A glutamate on a helix, flanked by leucines and aromatic rings, stood out in the site chosen on pyruvate carboxyltransferase from Capnocytophaga. All structures and effects described here were computed, and none was measured in an experiment.

Target sequence: MTNNNLQLIECVTIANEDYLQSLLAVGFYALALKAELHPLVSHLDFSNTKTKILLLDDELPTIEKQGITISSLATAYQAGITRFYSAIKGYGGYLPTEKLLTFFQAQHHPMDINLLAFESAYNEALHQVTTNR

Starting minibinder, 92 residues: HILLREVAEGIERFKAEASEEEVLKLMPAVMNAYALALKLVKSKEEKDELDKHLLNVRAARDDYDGSEEDRQAFIKAAENFYAYAKKVIESN

Folding the sequences together gives this model.
Amino acid sequence: MTNNNLQLIECVTIANEDYLQSLLAVGFYALALKAELHPLVSHLDFSNTKTKILLLDDELPTIEKQGITISSLATAYQAGITRFYSAIKGYGGYLPTEKLLTFFQAQHHPMDINLLAFESAYNEALHQVTTNR
Amino acid sequence: HILLREVAEGIERFKAEASEEEVLKLMPAVMNAYALALKLVKSKEEKDELDKHLLNVRAARDDYDGSEEDRQAFIKAAENFYAYAKKVIESN
Repeated sequence: MTNNNLQLIECVTIANEDYLQSLLAVGFYALALKAELHPLVSHLDFSNTKTKILLLDDELPTIEKQGITISSLATAYQAGITRFYSAIKGYGGYLPTEKLLTFFQAQHHPMDINLLAFESAYNEALHQVTTNR
Repeated sequence: HILLREVAEGIERFKAEASEEEVLKLMPAVMNAYALALKLVKSKEEKDELDKHLLNVRAARDDYDGSEEDRQAFIKAAENFYAYAKKVIESN
């Protein structure tokens, strides 16, 4: 089964334009944002990415709402679930993106993810949290 | 090589005082050394081994919760990566 079936959706919990731009380099299927963050989207450069923007009025899909944990990933995928909502470090009660990526990479699933870009975005997310206390 | 030195020094700082902040500082050094080593691998086997060591560091970072068990796991993963990256970089 190819990685083209995986839809990895990053839930954006940090409202920063430069950070959003860095996420566009990673190769996620989509970034999920609350609709109130729509003005930030107008300033983004989409010329080098296929990543979509999903503007959601409701709560973003936390672990509780999605019903999927790290321990149930293999079962969910085998059951045909290919759309996964996550956030870097799991901030806000989300499935942690880094553990999702590590899980599928350890299973040797091909993914269209730029690891250098991901690690850069990961560090930026944590820097934003620690400096914006 | 300066990139290797940054990894080695980061590992020593983490051994001296383990913290999430030190993990965050070490990861850019790891990624910089990885990027260089990746350009220098001479075979698929070398690339696969390098990627395995990187995956182990990333998995240990993902699991780090501050316990002594996690501290030792991260140190081991980082040292294994360093040793292999050094082998690739220094063998040209």

That glutamate, target E119, began in salt bridges with R58 and R61 on the binder's third helix. From the same helix, L55 lay against target T102, Q105 and A106, and D62 sat near the like charge of target E98. On the binder's second helix, E20 paired with target K89, while L24 and M31 added packing.

## R58→F

The first mutation, R58→F in helix 3, raised predicted affinity. The arginine had formed a hydrogen bond to target Q105 as well as its salt bridge, whereas the phenylalanine lay against target E98, F118 and E119. The binder shifted, bringing its Y34 onto target L115 and L116 and giving its D48 a backbone hydrogen bond with Q105, though E20 lost its salt bridge. The new nonpolar packing probably outweighed the lost polar contacts. This variant became the parent.

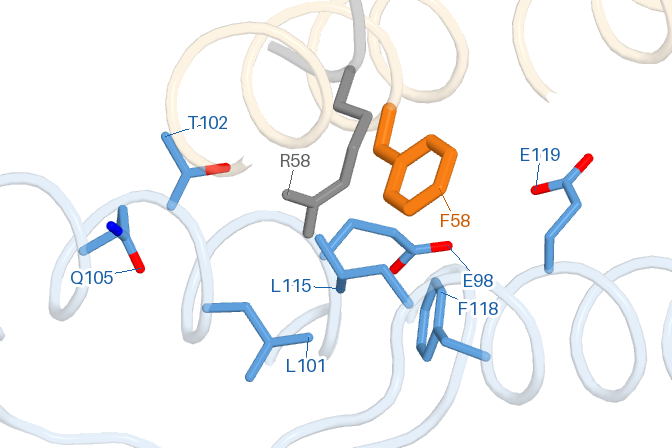
R58→F near target E98, Q105, F118 and E119, with the old side chain gray, the new one orange and target residues blue. Dashes in these pictures mark polar contacts in a single prediction; a bond that most other predictions lack is treated as absent in the text.

## Y34→I

With Y34→I in helix 2, the design ranked far worse. The tyrosine had rested on target L115 and L116, but isoleucine only grazed L116, and binder L24 and A35 also lost packing. A short, branched side chain apparently lacked the ring's reach.

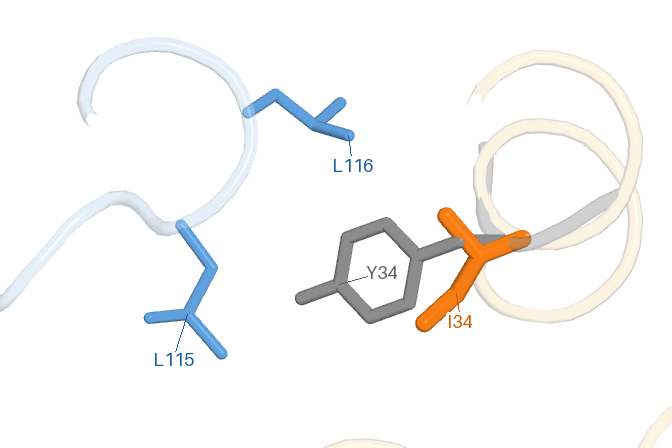
Y34→I beside target L115 and L116.

## L55→T

Predicted affinity fell with L55→T in helix 3. The leucine had nestled among target L101, T102, Q105 and L115, while threonine met only A106. The pose moved, and binder Y34 came off its two target leucines. Threonine was probably too small and polar to fill this hollow.

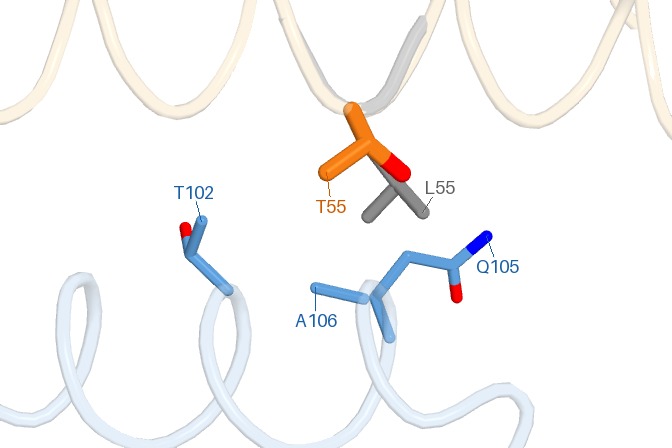
L55→T near target T102, Q105 and A106, with the old binder laid onto the new pose.

## A33→V

A33→V in helix 2 left the ranking about level. Neither residue made lasting contact with the target, so the extra bulk had no evident partner. The parent kept its alanine.

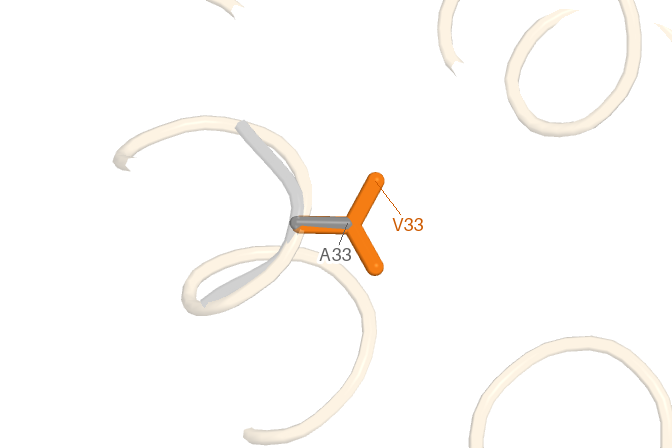
A33→V, with no target residue close enough to draw.

## A59→Y

The variant carrying A59→Y in helix 3 ranked better. Alanine had only brushed target K99 and T102, and tyrosine packed against both. A ring can lie along the hydrocarbon stem of a lysine, which may explain the gain. Y59 joined F58 in the parent.

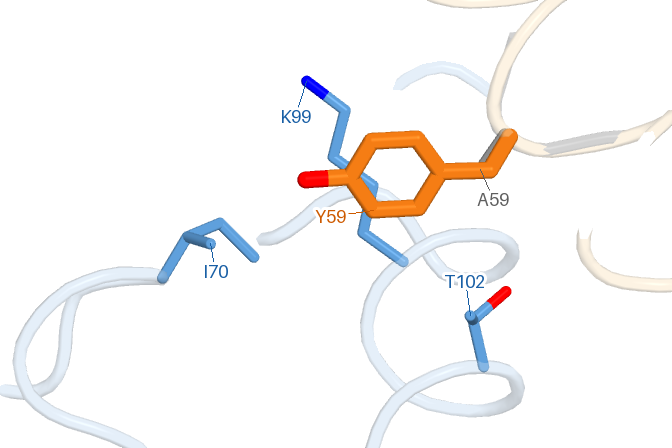
A59→Y with target I70, K99 and T102.

## Y59→F

Removing the new hydroxyl through Y59→F lowered predicted affinity. Both rings lay against target K99 and T102, so the contacts did not explain the difference. A polar tip may have suited these surroundings better, and tyrosine stayed.

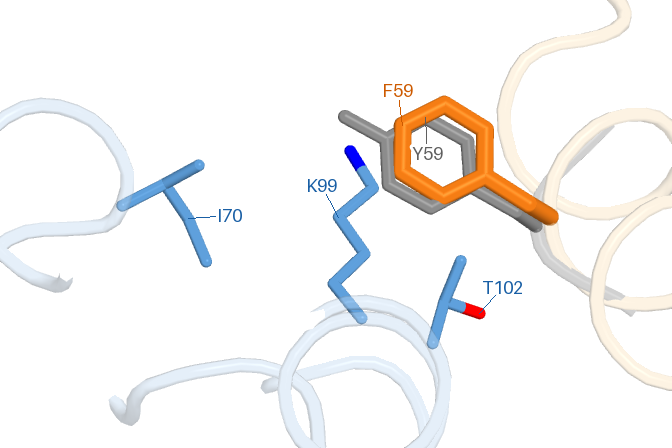
Y59→F with target I70, K99 and T102.

## A8→K

In helix 1, A8→K made little difference to predicted affinity. Neither the alanine nor the longer, charged lysine engaged the target steadily. The mutation was not carried forward.

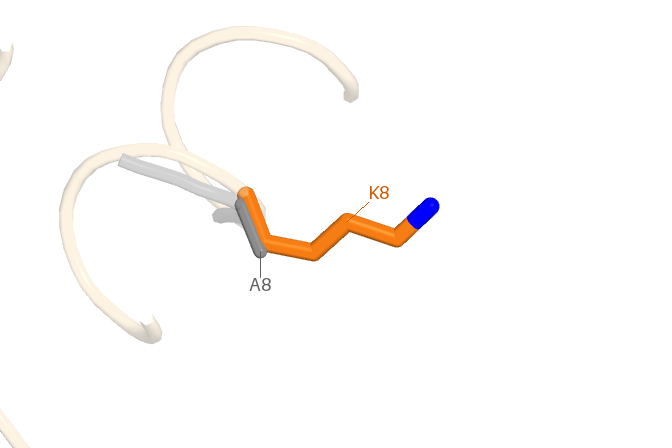
A8→K, with no target residue within drawing distance.

## D63→F

D63→F in helix 3 ranked worse than the parent. The aspartate had formed a salt bridge with target K99, which the phenylalanine exchanged for packing against P96 and K99. Binder L55 and Y59 also lost their hold on target T102, although binder D62 gained packing against target Y122. The new contacts seemingly could not repay the lost charge pair and the disturbed neighbours.

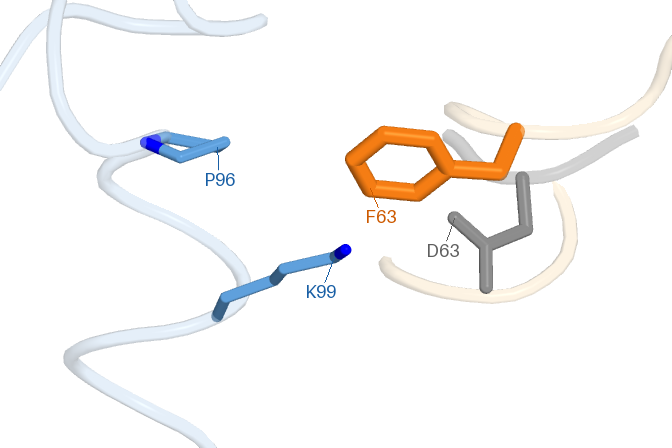
D63→F beside target P96 and K99.

## R61→M

Predicted affinity fell sharply with R61→M in helix 3. The arginine had paired with target E119 while leaning on Y122. With methionine, the binder could not be placed reliably, so its new contacts were unknown. Methionine is also long and flexible but has no charge, which suggested that the salt bridge helped anchor the complex.

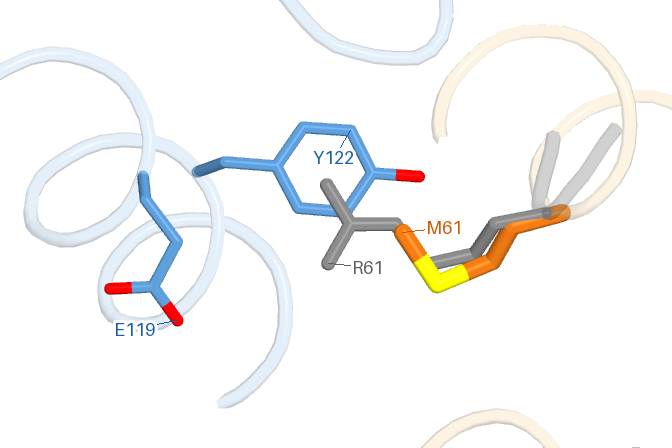
R61→M beside target E119 and Y122.

## D62→K

The charge reversal D62→K in helix 3 ranked about the same as the parent. The aspartate had pressed against the negative target E98 and formed a hydrogen bond with Y122. Lysine instead bonded to the backbone of target K89 and lay along K89, P96, E98 and K99. Losing the Y122 bond and confining a flexible chain may have offset the relief of repulsion. The parent was unchanged.

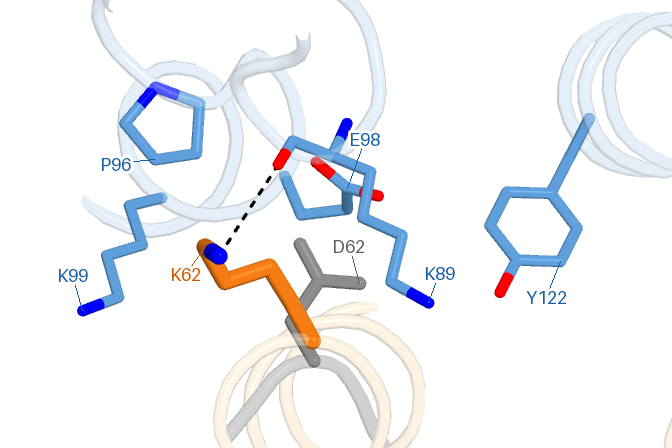
D62→K among target K89, P96, E98, K99 and Y122.

## A35→S

Predicted affinity held roughly steady after A35→S in helix 2. Both small residues sat against target L116, and the added hydroxyl found no new partner on the target. Alanine was retained.

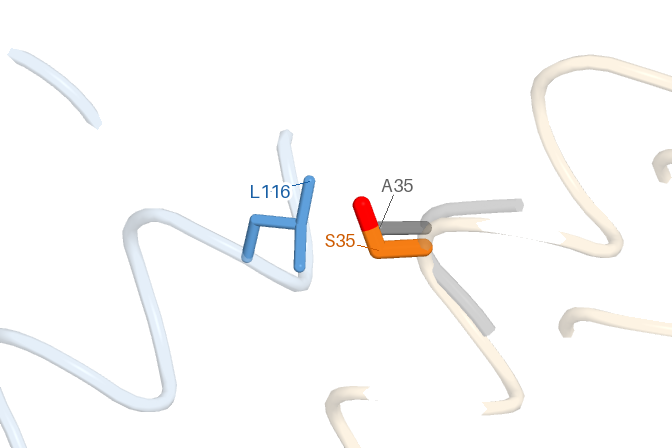
A35→S next to target L116.

## L55→M

L55→M in helix 3 ranked far worse. Methionine kept the leucine's contacts with target L101, Q105 and L115 and the backbone hydrogen bond with T102, but packed against M111 in place of T102. Binder K52 also reached target Q105. These modest changes did not account for so large a drop. Taken with the threonine result, it suggested that the hollow favored leucine's particular size and branched shape.

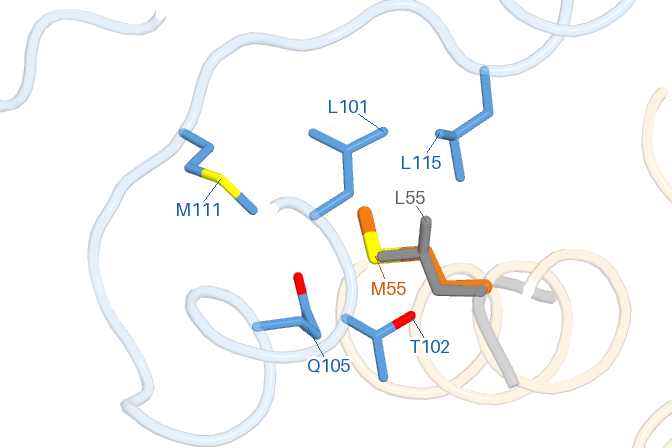
L55→M among target L101, T102, Q105, M111 and L115.

## F58→R

Restoring the original residue with F58→R, now alongside Y59, made predicted affinity fall. The ring's packing against target E98, F118 and E119 gave way to the earlier bonds with Q105 and E119, plus contact with T102. The pose shifted again: binder E20 regained its salt bridge, while Y34 lost its packing and D48 its backbone bond. This mirror of the first variant supported the idea that phenylalanine seated the whole binder more favorably, and F58 remained.

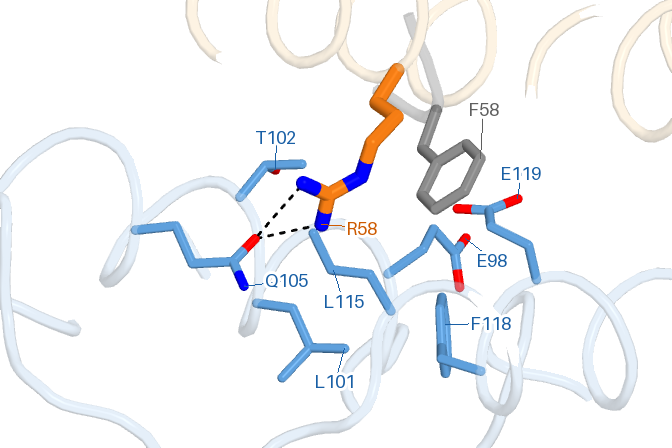
F58→R near target E98, T102, Q105, F118 and E119.

## D51→M

The design ranked worse with D51→M in helix 3. The aspartate had touched target L115, and methionine touched both L115 and Q105. The contacts gave no reason for the decline, a reminder that placing a nonpolar residue beside a leucine need not help.

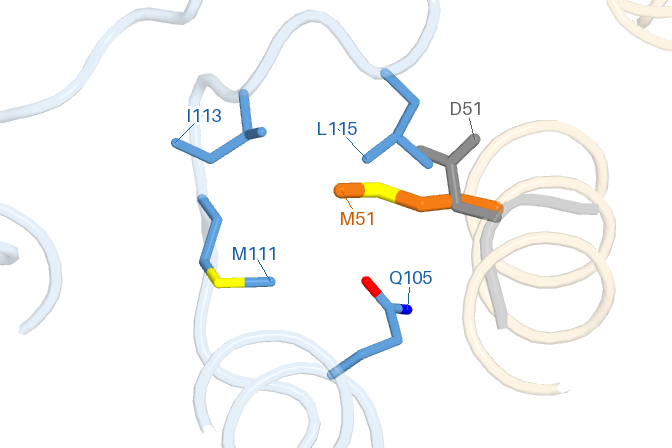
D51→M near target Q105, M111, I113 and L115.

## D62→T

Predicted affinity rose with D62→T in helix 3. Threonine gave up the aspartate's hydrogen bond to target Y122, packed against K89 and E98, and formed a hydrogen bond with E98. Lysine had also removed the like charge without any gain, so the benefit probably came from a compact side chain that could bond directly to the glutamate. T62 entered the parent.

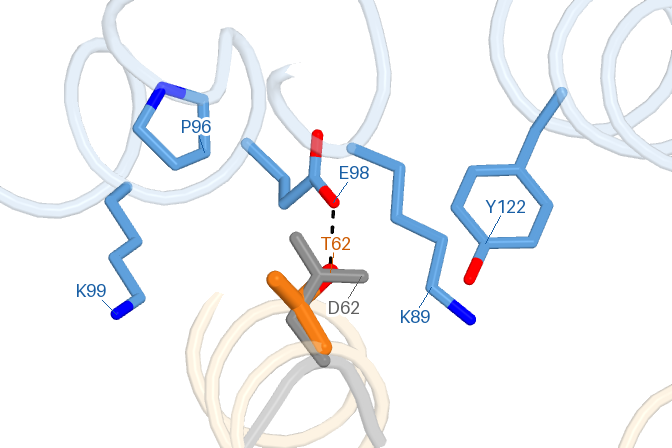
D62→T among target K89, P96, E98, K99 and Y122.

## Y34→L

Y34→L in helix 2 sent predicted affinity steeply down. Where the tyrosine had covered target L115 and L116, the leucine variant yielded no trustworthy arrangement of the complex, and it was dropped. Since isoleucine had also fared badly, hydrophobicity alone seemed insufficient, and the tyrosine's length or flat ring probably mattered.

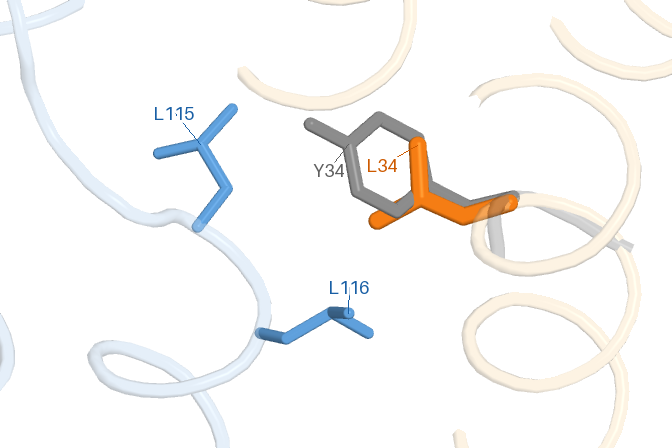
Y34→L near target L115 and L116, with the variant laid onto the earlier design's pose.

## The resulting design

The best design combined R58→F, A59→Y and D62→T. It ranked far better than the start, and its interface was predicted with confidence.

Final sequence: HILLREVAEGIERFKAEASEEEVLKLMPAVMNAYALALKLVKSKEEKDELDKHLLNVFYARTDYDGSEEDRQAFIKAAENFYAYAKKVIESN

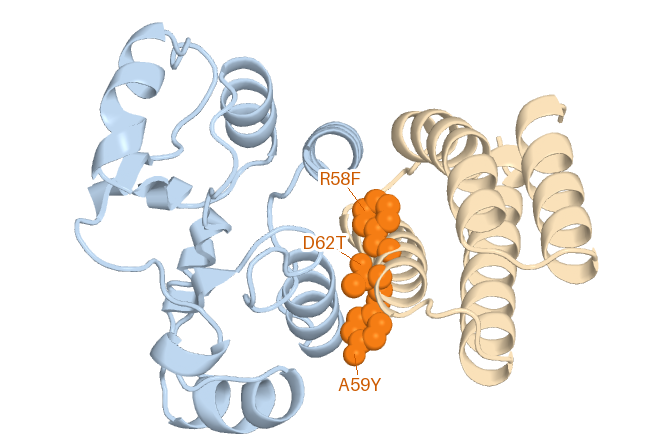
The whole final complex, with the target pale blue, the binder pale orange and side chains that differ from the start as orange spheres.

The predictions favored an interface carried by binder helix 3, with support from helix 2. Its nonpolar centre needed specific shapes: leucine at binder position 55 among target L101, T102, Q105 and L115, phenylalanine at 58 against target L115, F118 and E119 in the final model, and tyrosine at 34 across target L115 and L116. At binder position 59, tyrosine suited target K99 and T102 better than alanine or phenylalanine did.

Around that centre, the predictions favored a matching partner for the target's charges: arginine at binder position 61 for E119, aspartate at 63 for K99, and threonine at 62 as a small, neutral hydrogen-bond partner for E98. The changes tried at binder positions 8, 33 and 35 mattered little. The changes to avoid, according to the models, were nonpolar replacements for binder D51, R61 or D63, aliphatic substitutes for Y34, arginine at 58, and a smaller or unbranched side chain in place of L55.